Designing an antibody against ribosomal protein eL38

Our target is eL38, a small protein of the large subunit of the eukaryotic ribosome. The site spans two helices, one near each end of the chain, together with the C-terminal tail.

The target sequence is: MPRKIEEIKDFLLTARRKDAKSVKIKKNKDNVKFKVRCSRYLYTLVITDKEKAEKLKQSLVSPGGVGVLSL

We start from this antibody Fv: VH: EVQLVQSGAEVKKPGSSVKVSCKASGGSSGVDIWNWVRQAPGQGLEWMGGISQYFGFANYAQKFQGRVTITADESTSTAYMELSSLRSEDTAVYFCARIGFGDSGALKIWGQGTMVTVSS VL: QSVLTQPPSASGTPGLRVTISCSGSSSNIGLYAVNWYQHLPGTAPKLLIHSNNKRPSGVPDRFSGSKSGTSASLAISGLQSEDEADYYCAALDISDKALVFGGGTKLTVL

Predicted complex (target, then binder):
């Protein structure tokens, strides 16, 4: 069962877990969904602000950001 | 064109702390992710950690976890690195750098470096 | 020891070609782009190659990069005396959740 995350900070912490394997990004007309696959669960964050979504993507794949994940 | 200007050289005693600043000036930056890299005498480059300025969320190399604090101040376009419990092995040149190509992790823009000497 | 392995030194003849190797693992070079830095002592490092094989503006085309599997290579053709410097490879590492550097290669032009 997917698990919804409400806060960006909590999503970034989840993405840094040792068992975090991948991030999927789905752009919809009215929002952007970020999904992080961990060993047991898929965690989902929904963002409506497109600029904030782009900055989150950069933080997930860059050093010195929040986490280092392969997309 | 963005330039990164760091605070001046420091001489510190063992057991103390140092806080180095890095100020961006001269233009707009594309990606607001700051990194700190050091080089001890005769050694190679060593990544210490970094911060996403927008989210205020820092990531540290395991070696420095618990001793390093990296912060950024958006209003002054300045990042800071504080290293505590200094030892002689922390004598090094400390560089700040910013990501220039968002998907590659490449450090395109570098500060001039700050020499920190730890001695009794 | 550094996570990425480089020869500690290399040498080349002016006008000829030299390569510098960088060996990593499936947790770093196998997953992530390799970047290369030139470092002249007393100065800041300079980005030479990003995204495995891309040159930033202002970097001469005699510098090139490549990646195969878990290894990468920097090549310098038409070698010049000003190319004498330290060279570092770097990549992200998923296991360490960090940026990792090679140990550096001191290039001498003879």
């Amino acid at each position: 069962m997917p698990r919804k995350i409400e806060e960006i900070k909590d999503f970034l912490l989840t993405a840094r877990r040792k068992d975090a394997k991948s991030v999927k990004i789905k752009k919809n007309k009215d929002n952007v969904k970020f999904k992080v696959r961990c060993s047991r669960y898929l965690y989902t964050l929904v963002i409506t602000d497109k600029e904030k979504a782009e900055k989150l993507k950069q933080s997930l794949v860059s050093p010195g950001g929040v986490g280092v994940l392969s997309l | 064109e963005v330039q990164l200007v760091q605070s001046g050289a420091e001489v510190k005693k063992p057991g103390s702390s140092v806080k180095v600043s890095c100020k961006a000036s001269g233009g707009s930056s594309g990606v607001d992710i700051w990194n700190w890299v050091r080089q001890a005498p005769g050694q190679g480059l060593e990544w210490m950690g970094g911060i996403s300025q927008y989210f205020g969320f820092a990531n540290y190399a395991q070696k420095f976890q618990g001793r390093v604090t990296i912060t950024a101040d958006e209003s002054t376009s300045t990042a800071y690195m504080e290293l505590s419990s200094l030892r002689s092995e922390d004598t090094a040149v400390y560089f700040c750098a910013r990501i220039g190509f968002g998907d590659s992790g490449a450090l395109k823009i570098w500060g001039q470096g700050t020499m920190v000497t730890v001695s009794s | 020891q550094s996570v990425l392995t480089q020869p500690p030194s290399a040498s080349g003849t002016p006008g000829l070609r030299v390569t510098i190797s960088c060996s990593g693992s499936s947790s770093n070079i196998g997953l992530y782009a390799v970047n290369w830095y030139q470092h002249l002592p007393g100065t800041a490092p300079k980005l030479l190659i990003h995204s495995n094989n891309k040159r930033p503006s202002g970097v001469p085309d005699r510098f090139s990069g490549s990646k195969s599997g878990t290894s990468a290579s920097l090549a310098i053709s038409g070698l010049q005396s000003e190319d004498e410097a330290d060279y570092y490879c770097a990549a992200l590492d998923i296991s360490d959740k960090a940026l990792v550097f090679g140990g550096g290669t001191k290039l001498t032009v003879l």

Numbering is sequential along each chain. Antibody residues are marked heavy or light, and all others are the target's. Every structure and outcome here is a model's prediction, not a laboratory measurement.

At the start, heavy F55 and heavy F57 lie against the helices around L12. Heavy I99, light L92 and light L99 gather around P63, and light Y32 meets the tail. We compare each mutant with the working design, the best so far.

The thing to know about heavy G50->I is that it weakens the predicted interaction. The glycine only grazes G64, and with isoleucine the model cannot place the antibody reliably. A branched side chain probably crowds this close approach.

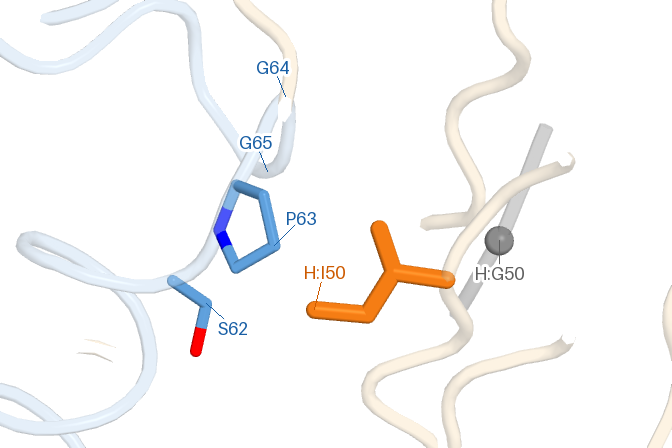
Heavy G50->I near S62, P63, G64 and G65, with the old side chain gray, the new one orange and the target's residues blue. Each close-up shows one of several predicted models, with close polar atoms joined by dashes; the text follows the consensus of the predictions, so the two can differ.

With heavy V31->P + heavy F57->L + heavy D103->S + light L92->V in place, predicted binding stays about level. The proline still rests on Q58, while the serine gives up a faint touch on K57 and V61. Heavy L57 keeps only L12 from the broad patch the phenylalanine covered. Light V92 holds P63 but loses V68, whose backbone gains a hydrogen bond from light Y32. Losses and gains may be cancelling, and we keep none of these edits.

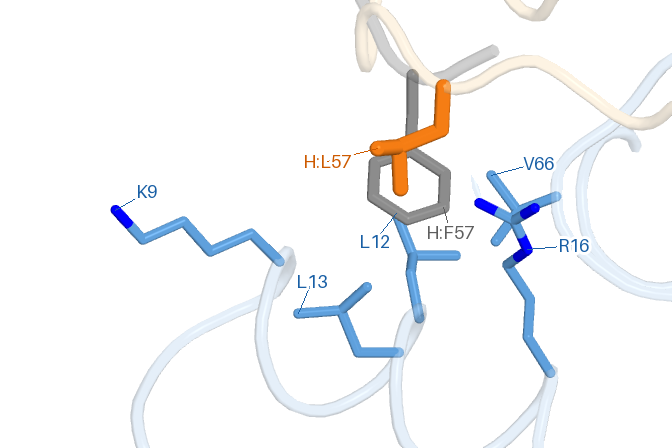
Heavy F57->L beside K9, L12, L13, R16 and V66.

Relative to the working design, light Y32->L gives a roughly equivalent predicted binder. The tyrosine lies along V68, L69 and S70 and hydrogen-bonds to the S70 backbone, whereas leucine just touches S70. Elsewhere, light K97 gains a bond to the V68 backbone and heavy F57 loses L13. The tyrosine seems dispensable, but stays for now.

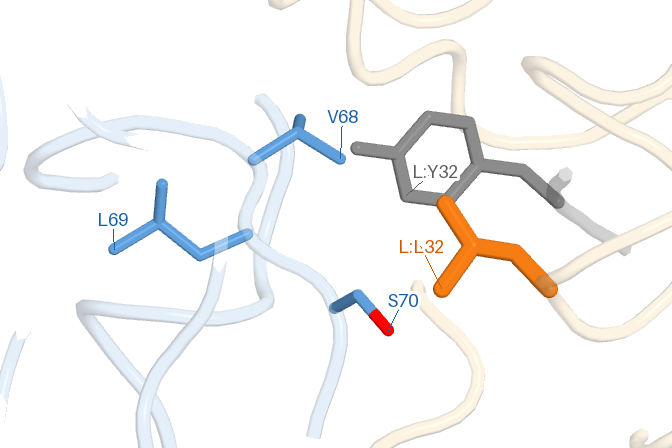
Light Y32->L alongside V68, L69 and S70.

The predicted affinity conferred by heavy G56->D + light Y32->F exceeds that of the working design. The glycine has no lasting contact, but the aspartate forms a salt bridge with K9. The phenylalanine gives up the bond to S70 and rests on L69. The new charge pair is a tempting explanation, though neither edit is tested alone. Both go forward.

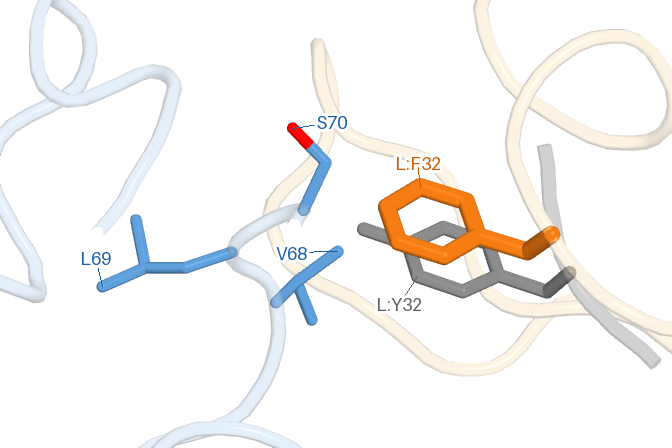
Light Y32->F with V68, L69 and S70.

What to know about heavy N59->E + heavy G105->Y + light F32->I + light I94->V is that they greatly weaken the predicted interaction. Beforehand, heavy N59 lies against R16 and bonds to the G64 backbone, heavy G105 brushes P63, light F32 meets L69 and light I94 meets K21. Afterward there is no dependable pose. Burying a charge or adding a large ring near P63 could be costly, but we cannot single out a culprit.

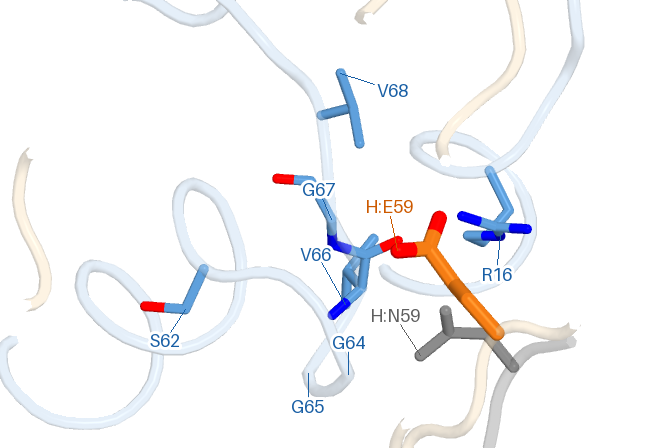
Heavy N59->E, laid onto the earlier pose, near R16, G64, G65 and V66.

With heavy G50->R in place, predicted binding falls. Where glycine skims G64, arginine reaches the S59 backbone for a hydrogen bond, and the pose shifts. Both a greasy and a charged replacement have now lost ground, which suggests a lack of room. We keep the glycine.

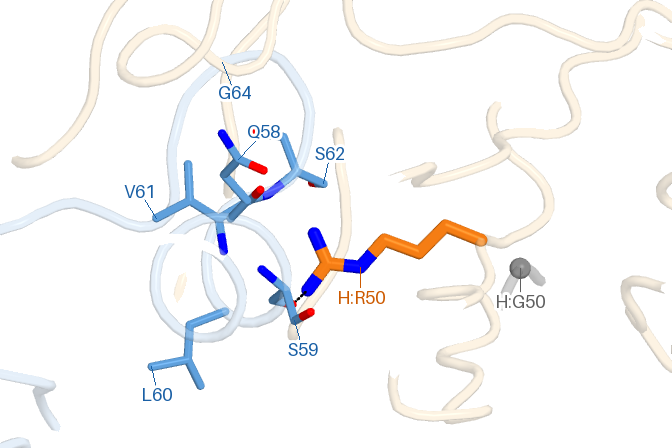
Heavy G50->R near Q58, S59, S62 and G64.

Against the working design, heavy F55->W makes for an about equal predicted binder. The phenylalanine sits among I8, L12, K52, K55, L56 and S59. Tryptophan keeps most of that packing, drops K52 and hydrogen-bonds to S59. A larger ring appears to fit without adding much, so phenylalanine stays.

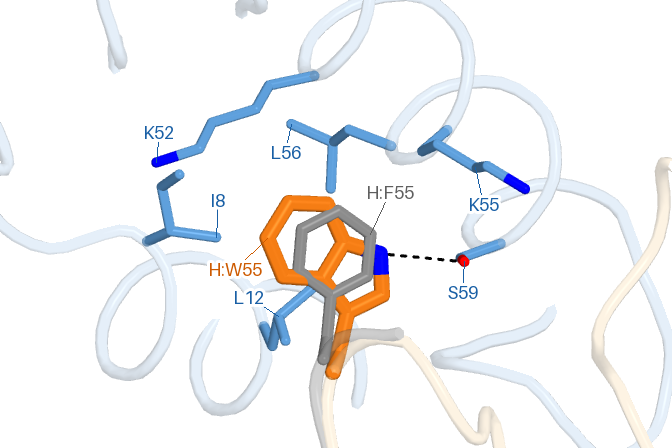
Heavy F55->W among I8, L12, K52, K55, L56 and S59.

The affinity expected from heavy F55->D trails far behind that of the working design, and the model finds no convincing arrangement. Lysines are nearby, but I8, L12 and L56 form a hydrophobic patch. A small charged group can hardly cover it as either ring does, which probably explains the loss.

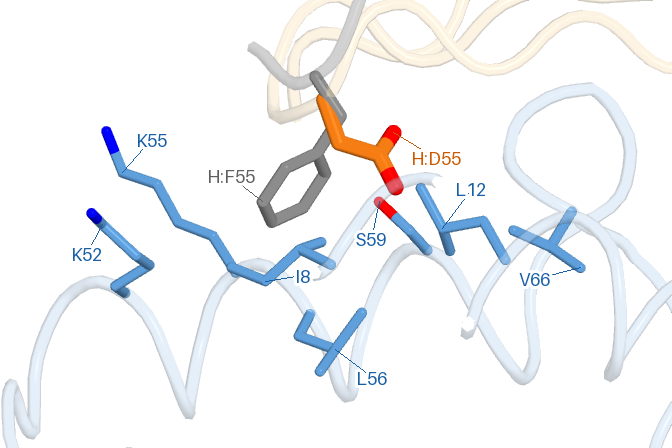
Heavy F55->D, laid onto the earlier pose, among I8, L12, K55 and L56.

The thing about heavy I99->V is that it strengthens the modelled interaction. Both side chains press against S62 and P63, so the contacts do not explain the gain. Perhaps the shorter one fits more comfortably. We carry valine forward.

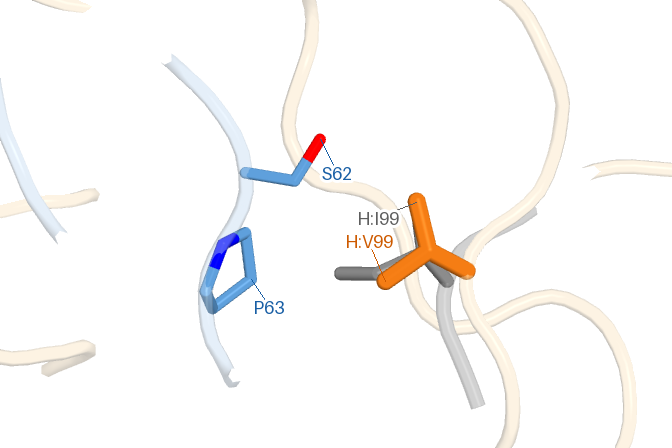
Heavy I99->V against S62 and P63.

With heavy Q53->R in place, predicted binding drops. Neither residue steadily touches the target, yet heavy D56 loses a backbone hydrogen bond with K9, and heavy N59 comes away from R16. The effect looks indirect, perhaps a disturbed loop or repulsion from a lysine-rich surface. Glutamine stays.

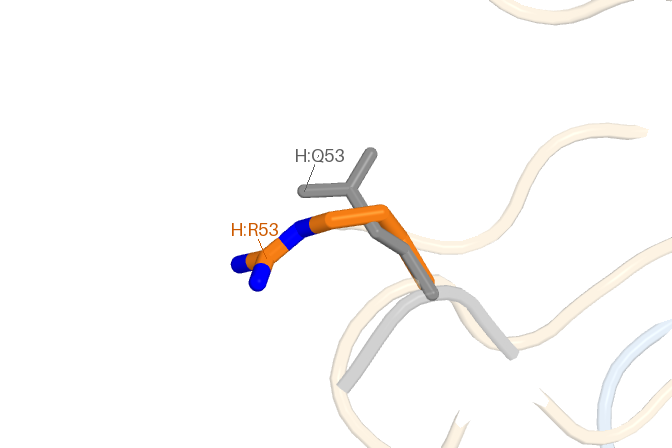
Heavy Q53->R, with no target residue close enough to draw.

Relative to the working design, heavy S52->D makes the antibody a better predicted binder. Serine and aspartate both hydrogen-bond to S59. A carboxylate may accept that bond more strongly, and its charge may suit nearby K55, although we see no salt bridge from it. The aspartate joins the working design.

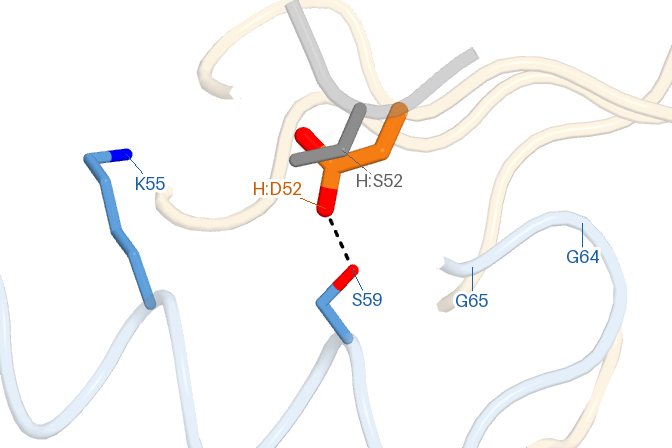
Heavy S52->D near K55, S59, G64 and G65.

The computed affinity with heavy Y54->W roughly equals that of the working design. Tyrosine leans on K52 and K55, tryptophan on K55 alone, and neighboring heavy F55 loses I8. Either ring can apparently lie along a lysine's hydrocarbon stem, and we stay with tyrosine.

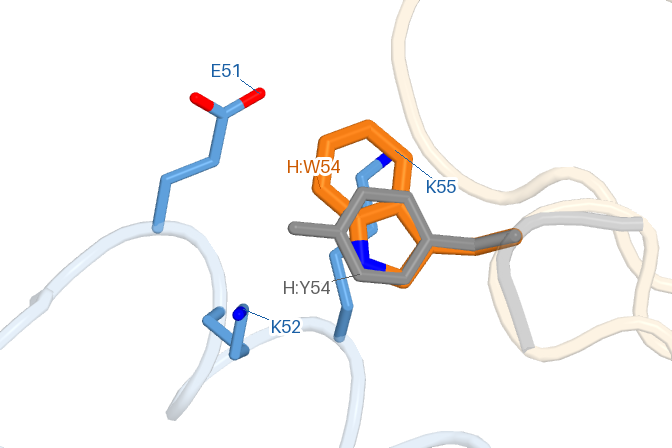
Heavy Y54->W beside E51, K52 and K55.

The point about heavy I33->T + heavy A58->I + heavy G105->K + heavy L107->D is that they sharply weaken the predicted interaction. In the working design, heavy I33 fits against S59, G64 and G65, heavy A58 has no steady contact, and heavy G105 and heavy L107 skim P63. The mutant has no trustworthy pose. Less hydrophobic packing and new charges near the proline are plausible causes, but we cannot separate them.

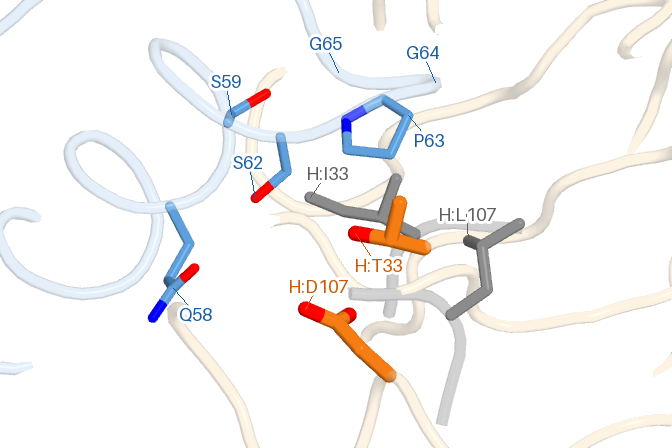
Heavy I33->T + heavy L107->D, laid onto the earlier pose, near S59, P63, G64 and G65.

With heavy I33->N in place, predicted binding declines. Asparagine trades S59 and G65 for S62, stays on G64 and bonds to its backbone. Heavy W47 and heavy N59 pick up contacts with P63, but heavy N35 loses its hold there, and heavy G30 loses a backbone bond to K55. The new hydrogen bonds seem a poor exchange for the fit of isoleucine, which we retain.

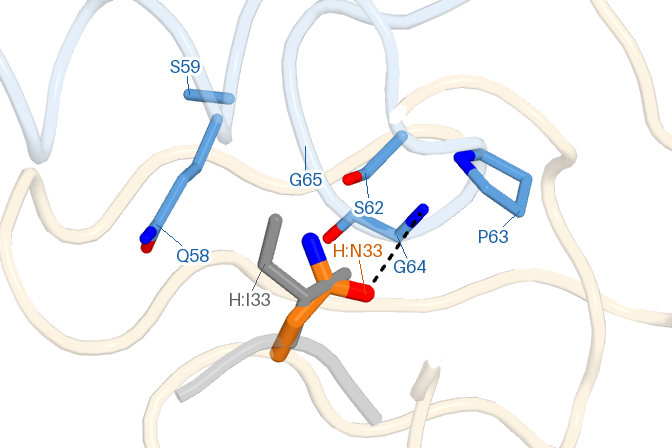
Heavy I33->N near S59, S62, P63, G64 and G65.

Compared with the working design, light I94->F yields a stronger predicted binder. Isoleucine reaches only K21, while phenylalanine spreads across A20, K21 and V68. The broad ring probably buries more nonpolar surface by spanning the gap to the tail. We keep it.

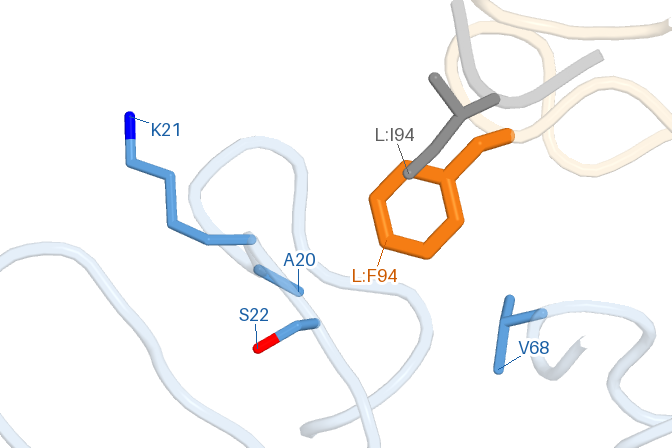
Light I94->F with A20, K21, S22 and V68.

The predicted affinity conferred by heavy V31->G + heavy N59->V + heavy G105->D + light L31->R surpasses that of the working design. Heavy G31 lets go of Q58. Heavy V59 replaces hydrogen bonds to R16 and the backbone of G64 and G65 with packing on those same residues. Heavy D105 stays at the fringe, near V61, P63 and L71. At light 31, a backbone bond with S70 gives way to an arginine bonded to the K21 backbone, and elsewhere heavy V99 loses S62. No edit can claim the gain alone, and all four are kept.

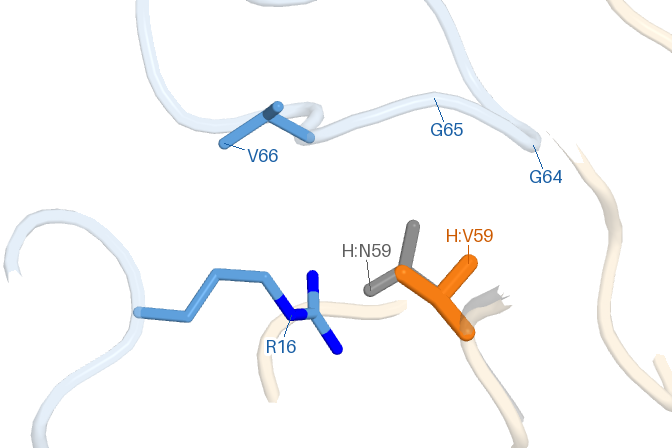
Heavy N59->V against R16, G64, G65 and V66.

That mutant is our best design overall, with a confidently modelled interface and far better predicted binding than the start. It carries heavy V31->G + heavy S52->D + heavy G56->D + heavy N59->V + heavy I99->V + heavy G105->D + light L31->R + light Y32->F + light I94->F.

Its sequence is: VH: EVQLVQSGAEVKKPGSSVKVSCKASGGSSGGDIWNWVRQAPGQGLEWMGGIDQYFDFAVYAQKFQGRVTITADESTSTAYMELSSLRSEDTAVYFCARVGFGDSDALKIWGQGTMVTVSS VL: QSVLTQPPSASGTPGLRVTISCSGSSSNIGRFAVNWYQHLPGTAPKLLIHSNNKRPSGVPDRFSGSKSGTSASLAISGLQSEDEADYYCAALDFSDKALVFGGGTKLTVL

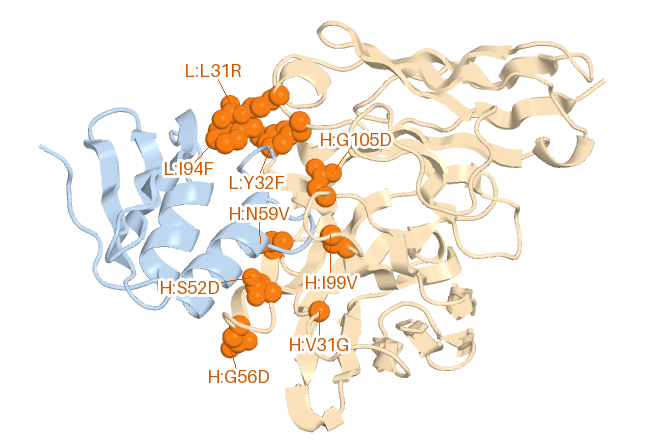
The final complex, with the target pale blue, the antibody pale orange and side chains that differ from the start as orange spheres.

So what does this target want? On the helices, the predictions favor an aromatic ring at heavy 55 over I8, L12 and L56, flanked by heavy Y54 and heavy F57, where some variation is tolerated. They favor aspartate at heavy 52, bonded to S59. The best design also pairs heavy D56 with K9 and heavy D32 with K55, though neither is tested on its own.

Around P63 and G64, they favor a close, largely hydrophobic fit, with glycine at heavy 50, isoleucine at heavy 33 and valine at heavy 99, while heavy N35 and heavy I51 hydrogen-bond to the target's backbone. Toward the tail, they favor phenylalanine at light 94, linking A20 and K21 to V68. They argue against bulk at heavy 50, an acid at heavy 55, arginine at heavy 53 and a polar replacement for heavy I33.